The target was a dinitrogenase iron-molybdenum cofactor biosynthesis domain-containing protein from an unclassified Psychromonas, possibly just one domain of it.

Target sequence: MSYVIALTGGKLAPRFSKAEIFEFYNTQKRKIAVYKNPALDVSGCAGKRLLVNLLIERQCKTVIVRKIGENTLAKLLQASIQVQQGNTRHNIDQLLDDAILETNLLTDASQGVPKKCNGHTEHKGCKGHAG

The binder was a 122-residue nanobody (VHH), numbered sequentially along its chain rather than by an antibody scheme.

Starting sequence: QVQLVESGGGVVQAGGSLRLSCAASGSFSSIVILAWYRQAPGNVRRLVAAITARRGLTNYEDSVRGRFTISRDNAENTVSLQMNSLKPEDTAIYYCNVVEPLENPDEPPASWGQGTQVTVSS

Predicted complex (target, then binder):
């Protein structure tokens, strides 16, 4: 089981799905893997689902995010992945400590950022239809 | 680093089927996801389907769900894409790629192969 941090420029990424990399840490706060975000440069909802499947495949216990969309948060919670909202002013060690202590878990999809949509045609999935 | 070779593309009429194959060679132990992408002329490359290496979880672009099936042959380290009920909008160059950990966070992404052309005539 691992703790995962969404990072851009060495700091907690402003948006989960747009992070540059994901760093995986064990319970002793040692880095065990680094992945480039597989959803980058991939249009459509499939990219976000690919990212969720990476976290599942790598046995993510908790992912640490700043902001996360409602639909992506729902998918993570449905996969029994805990989502800790972190503070961008904290370093990695502090982010990991807070996640281990479960100080700010997001437990419902409505705590995610609503996706803006002109026309109101969104299903509870990704907005970006293929194409 | 993993090397990828796509095959199985061709010209087919609408409603037809094709099966794409991707052979992955090189270091396999780090691969966590194998995926197919496609790029139509004038468009960005998009994810079509993916499968996780150990658990076999699948992920499909909405426009292909129910028509395409991704599968992995663990013994051969290959990934296949069975494409049924093909439509003209499926016309694209199809690429496979993998998700694996970076040895260096600044390392560029894995290189793409040449791809395989799929052309669906109406």
């Amino acid at each position: 089981m691992s703790y995962v941090i969404a990072l851009t420029g060495g700091k907690l990424a402003p948006r989960f799905s747009k992070a540059e990399i994901f760093e995986f840490y064990n319970t002793q706060k040692r880095k065990i893997a680094v992945y480039k975000n597989p959803a980058l440069d991939v249009s459509g909802c499939a990219g976000k689902r690919l990212l969720v499947n990476l976290l599942i495949e790598r046995q993510c216990k908790t992912v640490i995010v700043r902001k996360i969309g409602e639909n992506t948060l729902a998918k993570l919670l449905q996969a029994s992945i805990q989502v800790q909202q972190g503070n961008t002013r904290h370093n990695i060690d502090q982010l990991l400590d807070d996640a281990i202590l479960e100080t700010n878990l997001l437990t419902d999809a409505s705590q995610g950022v609503p996706k803006k949509c002109n026309g109101h045609t969104e299903h509870k999935g990704c907005k970006g239809h293929a194409g | 680093q993993v090397q990828l070779v796509e095959s199985g593309g061709g010209v087919v009429q609408a409603g037809g089927s094709l099966r794409l194959s991707c052979a992955a060679s090189g270091s396999f132990s780090s691969i966590v996801i194998l995926a197919w992408y496609r790029q139509a002329p004038g468009n960005v490359r998009r994810l079509v389907a993916a499968i996780t290496a150990r658990r076999g979880l699948t992920n499909y672009e909405d426009s292909v769900r129910g028509r395409f099936t991704i599968s992995r042959d663990n013994a051969e380290n290959t990934v296949s894409l069975q494409m049924n009920s093909l439509k003209p909008e499926d016309t694209a160059i199809y690429y496979c790629n993998v998700v694996e950990p970076l040895e260096n966070p600044d390392e560029p992404p894995a290189s793409w192969g040449q791809g395989t052309q799929v052309t669906v005539s109406s």

The site on the target combined a strand, A33 to K36, with a helical surface bearing A46, R49, L50, N53, L54, I56, E57 and R58. All structures and outcomes here were predicted by a model and may not reflect real binding. Each design added one or more swaps to the running best, initially the starting nanobody.

## Design 1: P109R

By the model's reckoning, the P109R variant was a weaker binder than the running best. The CDR3 proline had only grazed target K36, and arginine found no lasting partner. Lost loop rigidity or a positive charge near that lysine may have mattered, but the contacts did not settle it.

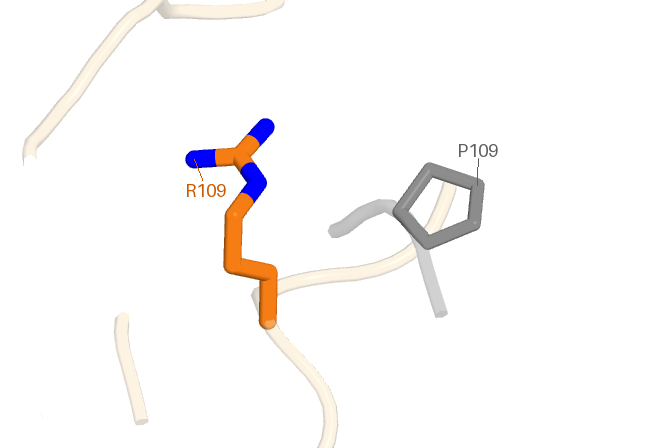
P109R with the old binder laid onto the new pose, the old side chain gray and the new one orange; target residues, blue in close-ups, are too distant to be drawn here. Here and below, any dashes link polar atoms that lie close in one sampled model; some don't hold up in repeat predictions, and the text doesn't count them.

## Design 2: L57R+V99P+L102F

In the model, L57R+V99P+L102F seemed strongly unfavorable to binding. The variant could not be placed reliably on the target. In CDR2, L57 had rested against target N53 and I56. In CDR3, V99 had met target Y35, while L102 had lain against target V34 and K36 and hydrogen-bonded to V34, backbone to backbone. With all these positions changed, no single swap could be blamed.

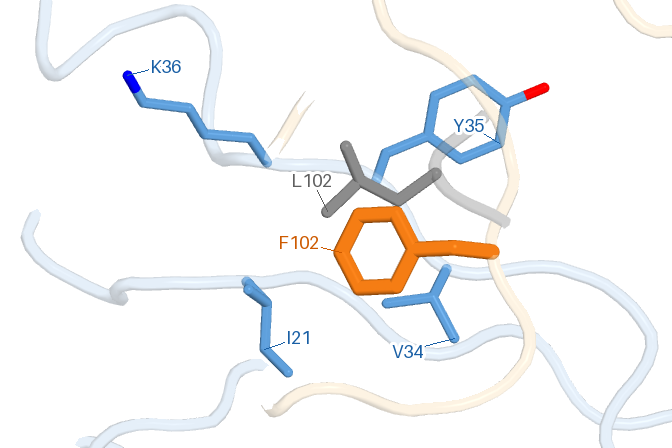
L102F beside target I21, V34, Y35 and K36.

## Design 3: R54N+N59E+E100F

For R54N+N59E+E100F, predicted binding was essentially unchanged. In CDR2, the new N54 kept the backbone hydrogen bond to target E57 and added another bond to it. The binder's E59 traded asparagine's hydrogen bonds to target R49 and the A46 backbone for a salt bridge with R49 and a hydrogen bond to N53. In CDR3, F100 only brushed target Y35, as glutamate had. The swaps were not kept.

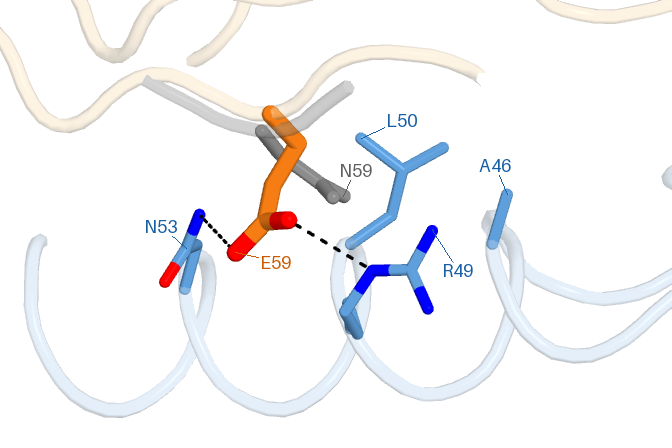
N59E among target A46, R49, L50 and N53.

## Design 4: A53T

The A53T variant was predicted to bind about as well as the running best. This CDR2 position hydrogen-bonded to target E57 through its backbone, which threonine did just as alanine had. Binder T52 lost contact with target N53, and framework D62 lost its salt bridge to target R49, at no evident cost.

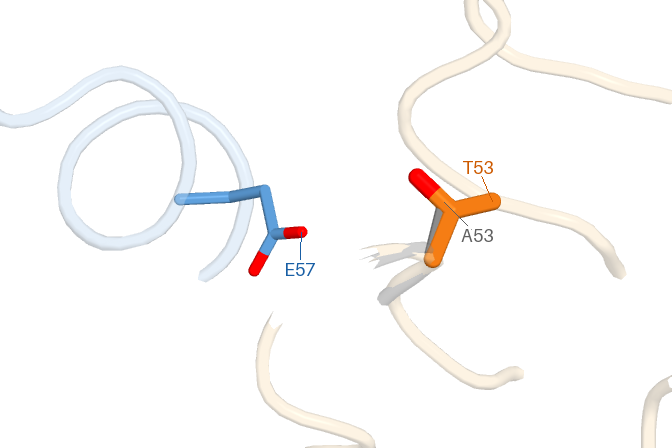
A53T next to target E57.

## Design 5: A53L

Placed in the running best, A53L appeared inconsequential for predicted binding. The backbone bond to target E57 survived again, suggesting that the side chain here mattered little. Binder V99 gained contact with target L54, and the binder's D62 salt bridge again disappeared. Alanine stayed.

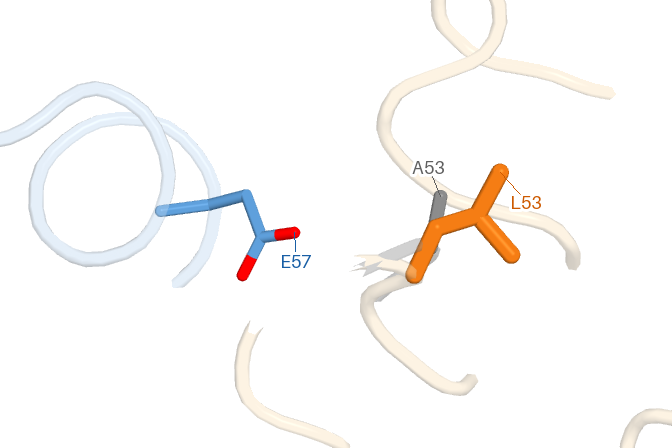
A53L next to target E57.

## Design 6: I33V+N59Y+P105S

With I33V+N59Y+P105S, predicted binding weakened sharply. No dependable complex emerged. In CDR1, I33 had sat against target L50 and L54, and valine would offer these leucines less nonpolar surface. Tyrosine might have crowded the spot where binder N59 bonded to target A46 and R49. P105, in CDR3, had held no stable contact. The swaps' separate effects remained unknown.

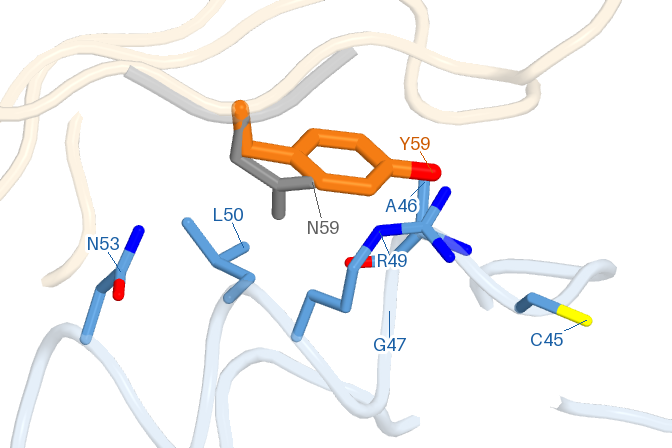
N59Y, with the variant laid onto the earlier design's pose, near target A46, R49, L50 and N53.

## Design 7: V32K+L57N+P105Y

By the model's reckoning, V32K+L57N+P105Y made a far weaker binder than the running best. Its position on the target was uncertain. In CDR1, V32 had touched target Y35, E57 and R58, so lysine would bring a long, charged chain close to that arginine. Asparagine removed the nonpolar bulk of binder L57 beside target I56, and tyrosine replaced the noncontacting P105. Any of these could have contributed.

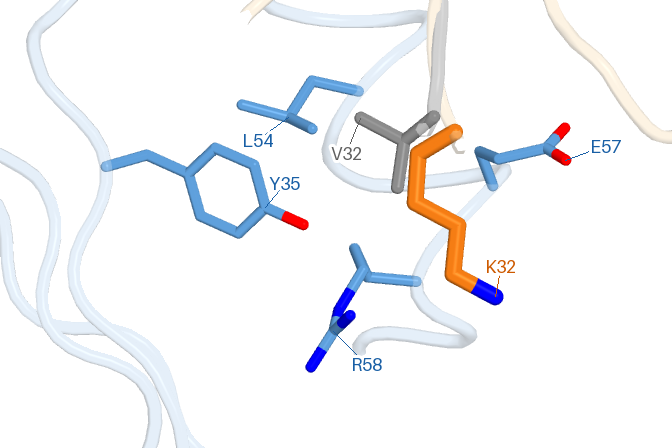
V32K near target Y35, L54, E57 and R58.

## Design 8: L57G

On its own, L57G seemed highly unfavorable to binding in the model. Glycine lost leucine's contacts with target N53 and I56. Nearby, binder R55 let go of target I56 and E57, and binder T52 no longer nestled against E57. New contacts from binder I33 and V99 did not compensate. The leucine probably helped seat the whole CDR2 loop on the helix.

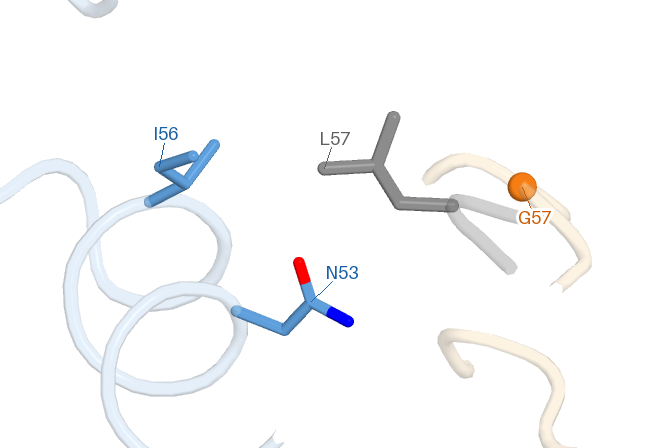
L57G beside target N53 and I56.

## Design 9: T52G+L57Y+P101Y

Predicted binding for T52G+L57Y+P101Y fell far below the running best. Glycine gave up the CDR2 threonine's hydrogen bond to target E57 and its contact with N53. The binder's Y57 still met target I56 and bonded through its backbone to E57, but lost N53. In CDR3, Y101 kept proline's contact with target Y35 and also reached A33 and the I32 backbone. Meanwhile, binder N59, Y60 and D62 lost polar links to target A46 and R49. Losses along the helix apparently outweighed gains on the strand.

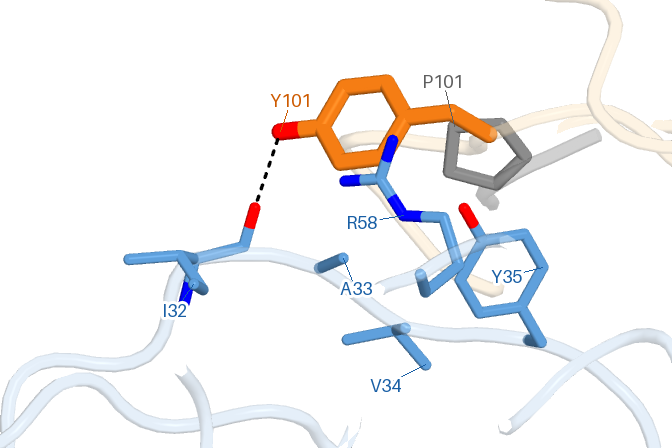
P101Y near target I32, A33, V34, Y35 and R58.

## Design 10: T52P

The model rated the T52P variant a weaker binder than the running best. Proline, which cannot donate a hydrogen bond, lost the one to target E57 and only skimmed that residue and N53. Binder L57 also left target I56, and binder N59 and Y60 lost bonds to target A46 and R49, respectively. As with glycine here, removing the threonine seemed to unsettle CDR2.

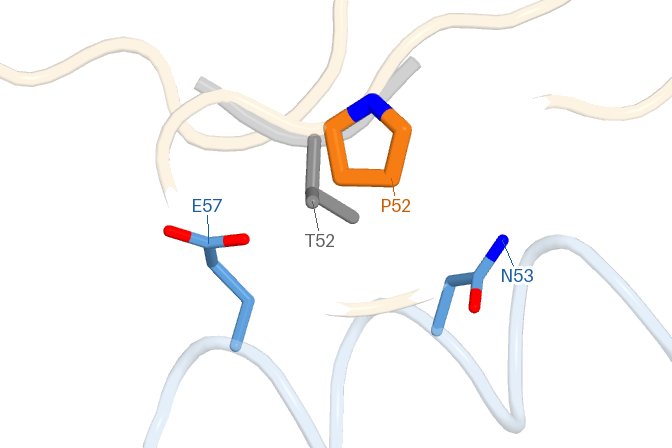
T52P beside target N53 and E57.

## Design 11: V32F+A53K+R55N

Together, V32F+A53K+R55N appeared to make little difference to predicted binding. The binder's F32 kept valine's contacts with target E57 and R58 but lost Y35. In CDR2, K53 and N55 both preserved their backbone bonds to target E57, with N55 exchanging arginine's contact with I56 for a further bond to E57. The loop's hold on this glutamate thus survived quite different side chains. None of the swaps was carried forward.

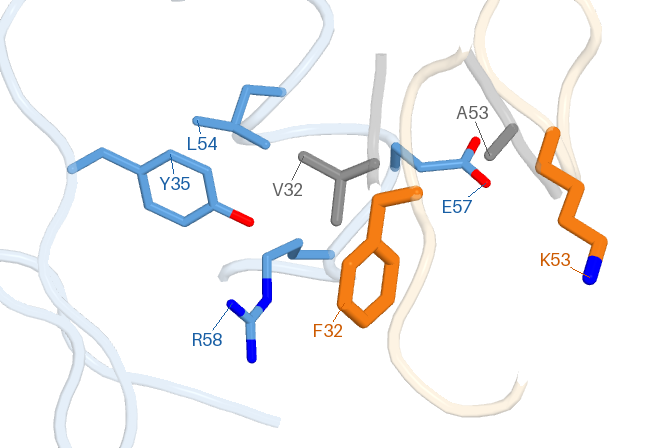
V32F and A53K with target Y35, L54, E57 and R58.

## Design 12: E100M

For E100M, predicted binding improved, and this design became the running best. Methionine, like glutamate, made only glancing contact with target Y35, and binder D62 lost its salt bridge to target R49. The contacts did not explain the gain. Removing a charge from CDR3 may have helped, although E100F had brought no net benefit alongside other swaps in design 3.

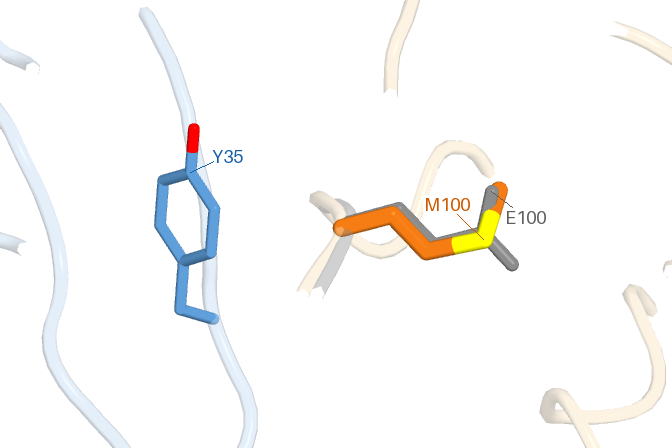
E100M near target Y35.

## Design 13: V99G

By the model's reckoning, the V99G variant bound far more weakly than the running best. Valine had lain against target Y35 and P38, and glycine reached neither. Binder V32 also lost Y35, while framework Y37 and L47 lost target V42 and L50, respectively. The binder's D62 salt bridge returned without rescuing the design. Valine probably filled a nonpolar space and steadied its surroundings.

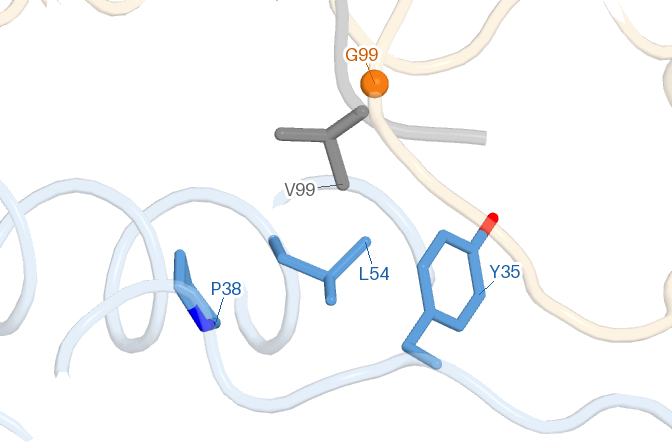
V99G among target Y35, P38 and L54.

## Design 14: V32S

Placed in the running best, V32S seemed favorable to predicted binding and was carried forward. Valine had touched target Y35 and R58. Serine gave up R58 but stayed against Y35 and added a hydrogen bond to it. A small hydroxyl side chain plausibly suited this tyrosine, which offers both a ring and a polar group. The gain came despite binder A53 losing its backbone bond to target E57.

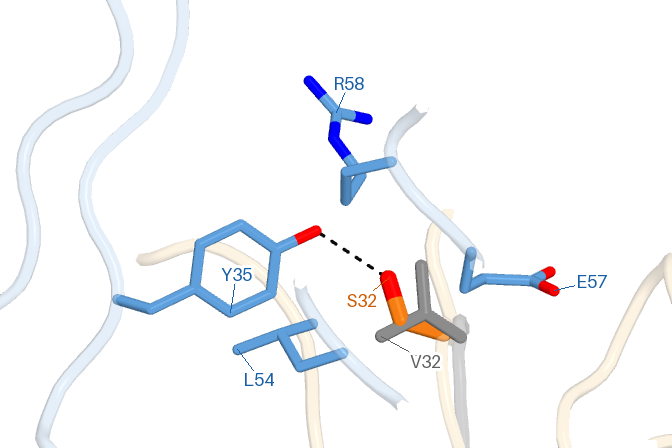
V32S with target Y35, L54, E57 and R58.

## Design 15: L102W

With L102W, predicted binding dropped steeply. Tryptophan still touched target V34 but lost the backbone-to-backbone hydrogen bond with it. Binder S32 no longer rested against target Y35, nor binder V99 against target L54, and new CDR2 hydrogen bonds did not make up for this. The large ring probably kept CDR3 from lying close along the strand.

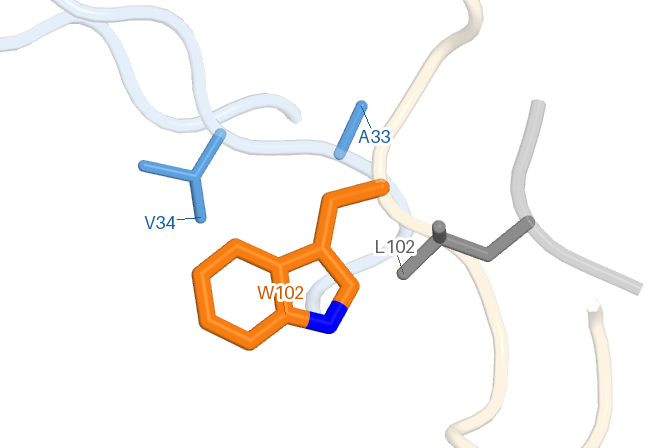
L102W, with the old binder laid onto the new pose, beside target A33 and V34.

## Design 16: N59E

The N59E variant was predicted to be about as good a binder as the running best. As in design 3, glutamate formed a salt bridge with target R49 in place of asparagine's hydrogen bond, and also bonded to target N53. Binder L102 lost its packing against target V34. Exposed charge pairs often gain little because both partners must shed water, which may have applied here. Asparagine was retained.

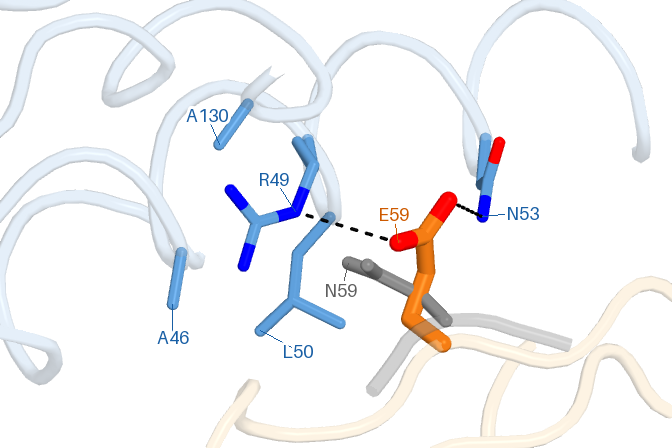
N59E among target A46, R49, L50 and N53.

## Design 17: I33L+R54E+T58Q

In the model, I33L+R54E+T58Q seemed inconsequential for binding. The binder's L33 kept the nonpolar contacts with target L50 and L54, though not the one with N53. Binder E54 retained its backbone bond to target E57 despite the charge reversal. In CDR2, Q58 only grazed target N53, like the threonine before it. The running best stood.

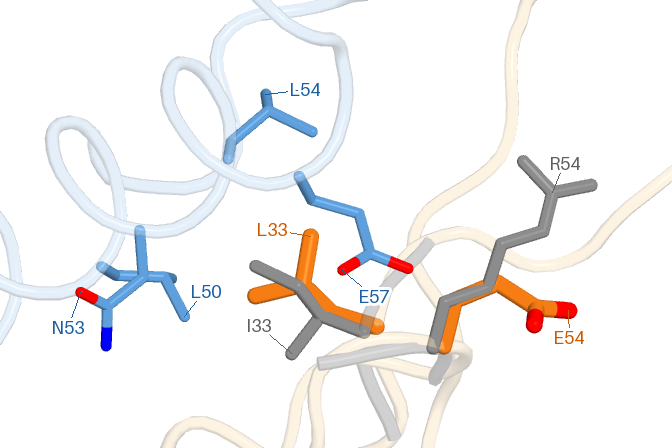
I33L and R54E with target L50, N53, L54 and E57.

## Design 18: R55L+T58P+L102V

For R55L+T58P+L102V, predicted binding improved, and the swaps were kept. The binder's L55 preserved arginine's backbone bond to target E57 and set a wholly nonpolar side chain against I56. Binder P58 remained marginal to target N53, though it may have stiffened CDR2. The compact V102 kept both the backbone bond and the packing with target V34, and also touched K36. Binder R54, N59 and Y60 gained hydrogen bonds to target E57, A46 and R49, respectively. Credit could not be assigned to any one swap.

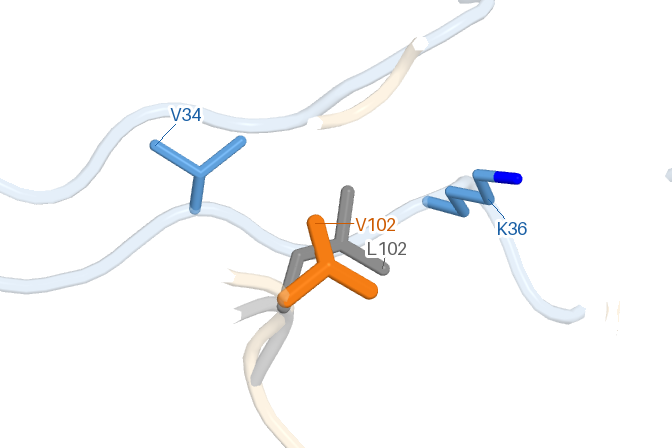
L102V against target V34 and K36.

## The resulting design

The best design overall carried V32S+R55L+T58P+E100M+L102V. It was predicted to bind far better than the starting nanobody, with a confidently modelled interface.

Final sequence: QVQLVESGGGVVQAGGSLRLSCAASGSFSSISILAWYRQAPGNVRRLVAAITARLGLPNYEDSVRGRFTISRDNAENTVSLQMNSLKPEDTAIYYCNVVMPVENPDEPPASWGQGTQVTVSS

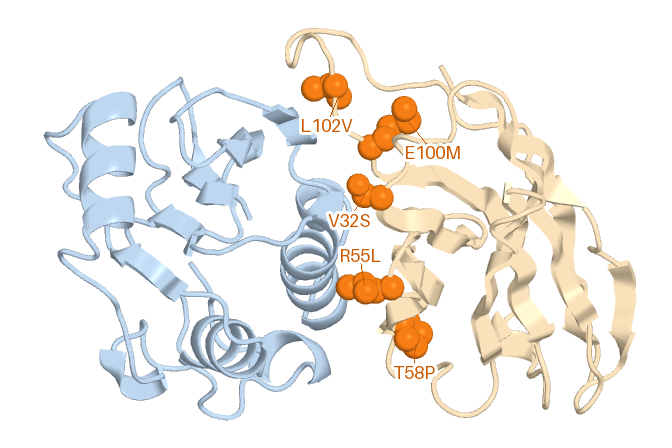
The whole final complex, with the target pale blue, the binder pale orange and the side chains that differ from the start as orange spheres.

## What the target wanted

On the target's helix, the predictions favored threonine at binder position 52 to hydrogen-bond with target E57, and leucine at binder 57 against target N53 and I56. Binder positions 53 to 55 held E57 mainly through their backbone and tolerated varied side chains. An aliphatic residue at binder 33 covered target L50 and L54, while either asparagine or glutamate at binder 59 served target R49.

Along the strand, the predictions favored serine at binder 32 and valine at binder 99, both meeting target Y35. Binder 102 suited a modest aliphatic side chain that allowed the backbone bond to target V34. Methionine was preferred to glutamate at binder 100, for unclear reasons.

The binder swaps to avoid, by these predictions, were glycine at 57 or 99, proline at 52, tryptophan at 102 and arginine at 109. Salt bridges to target R49 brought no clear predicted benefit, and preserving snug packing and the hydrogen bonds to target E57 and V34 appeared to matter more.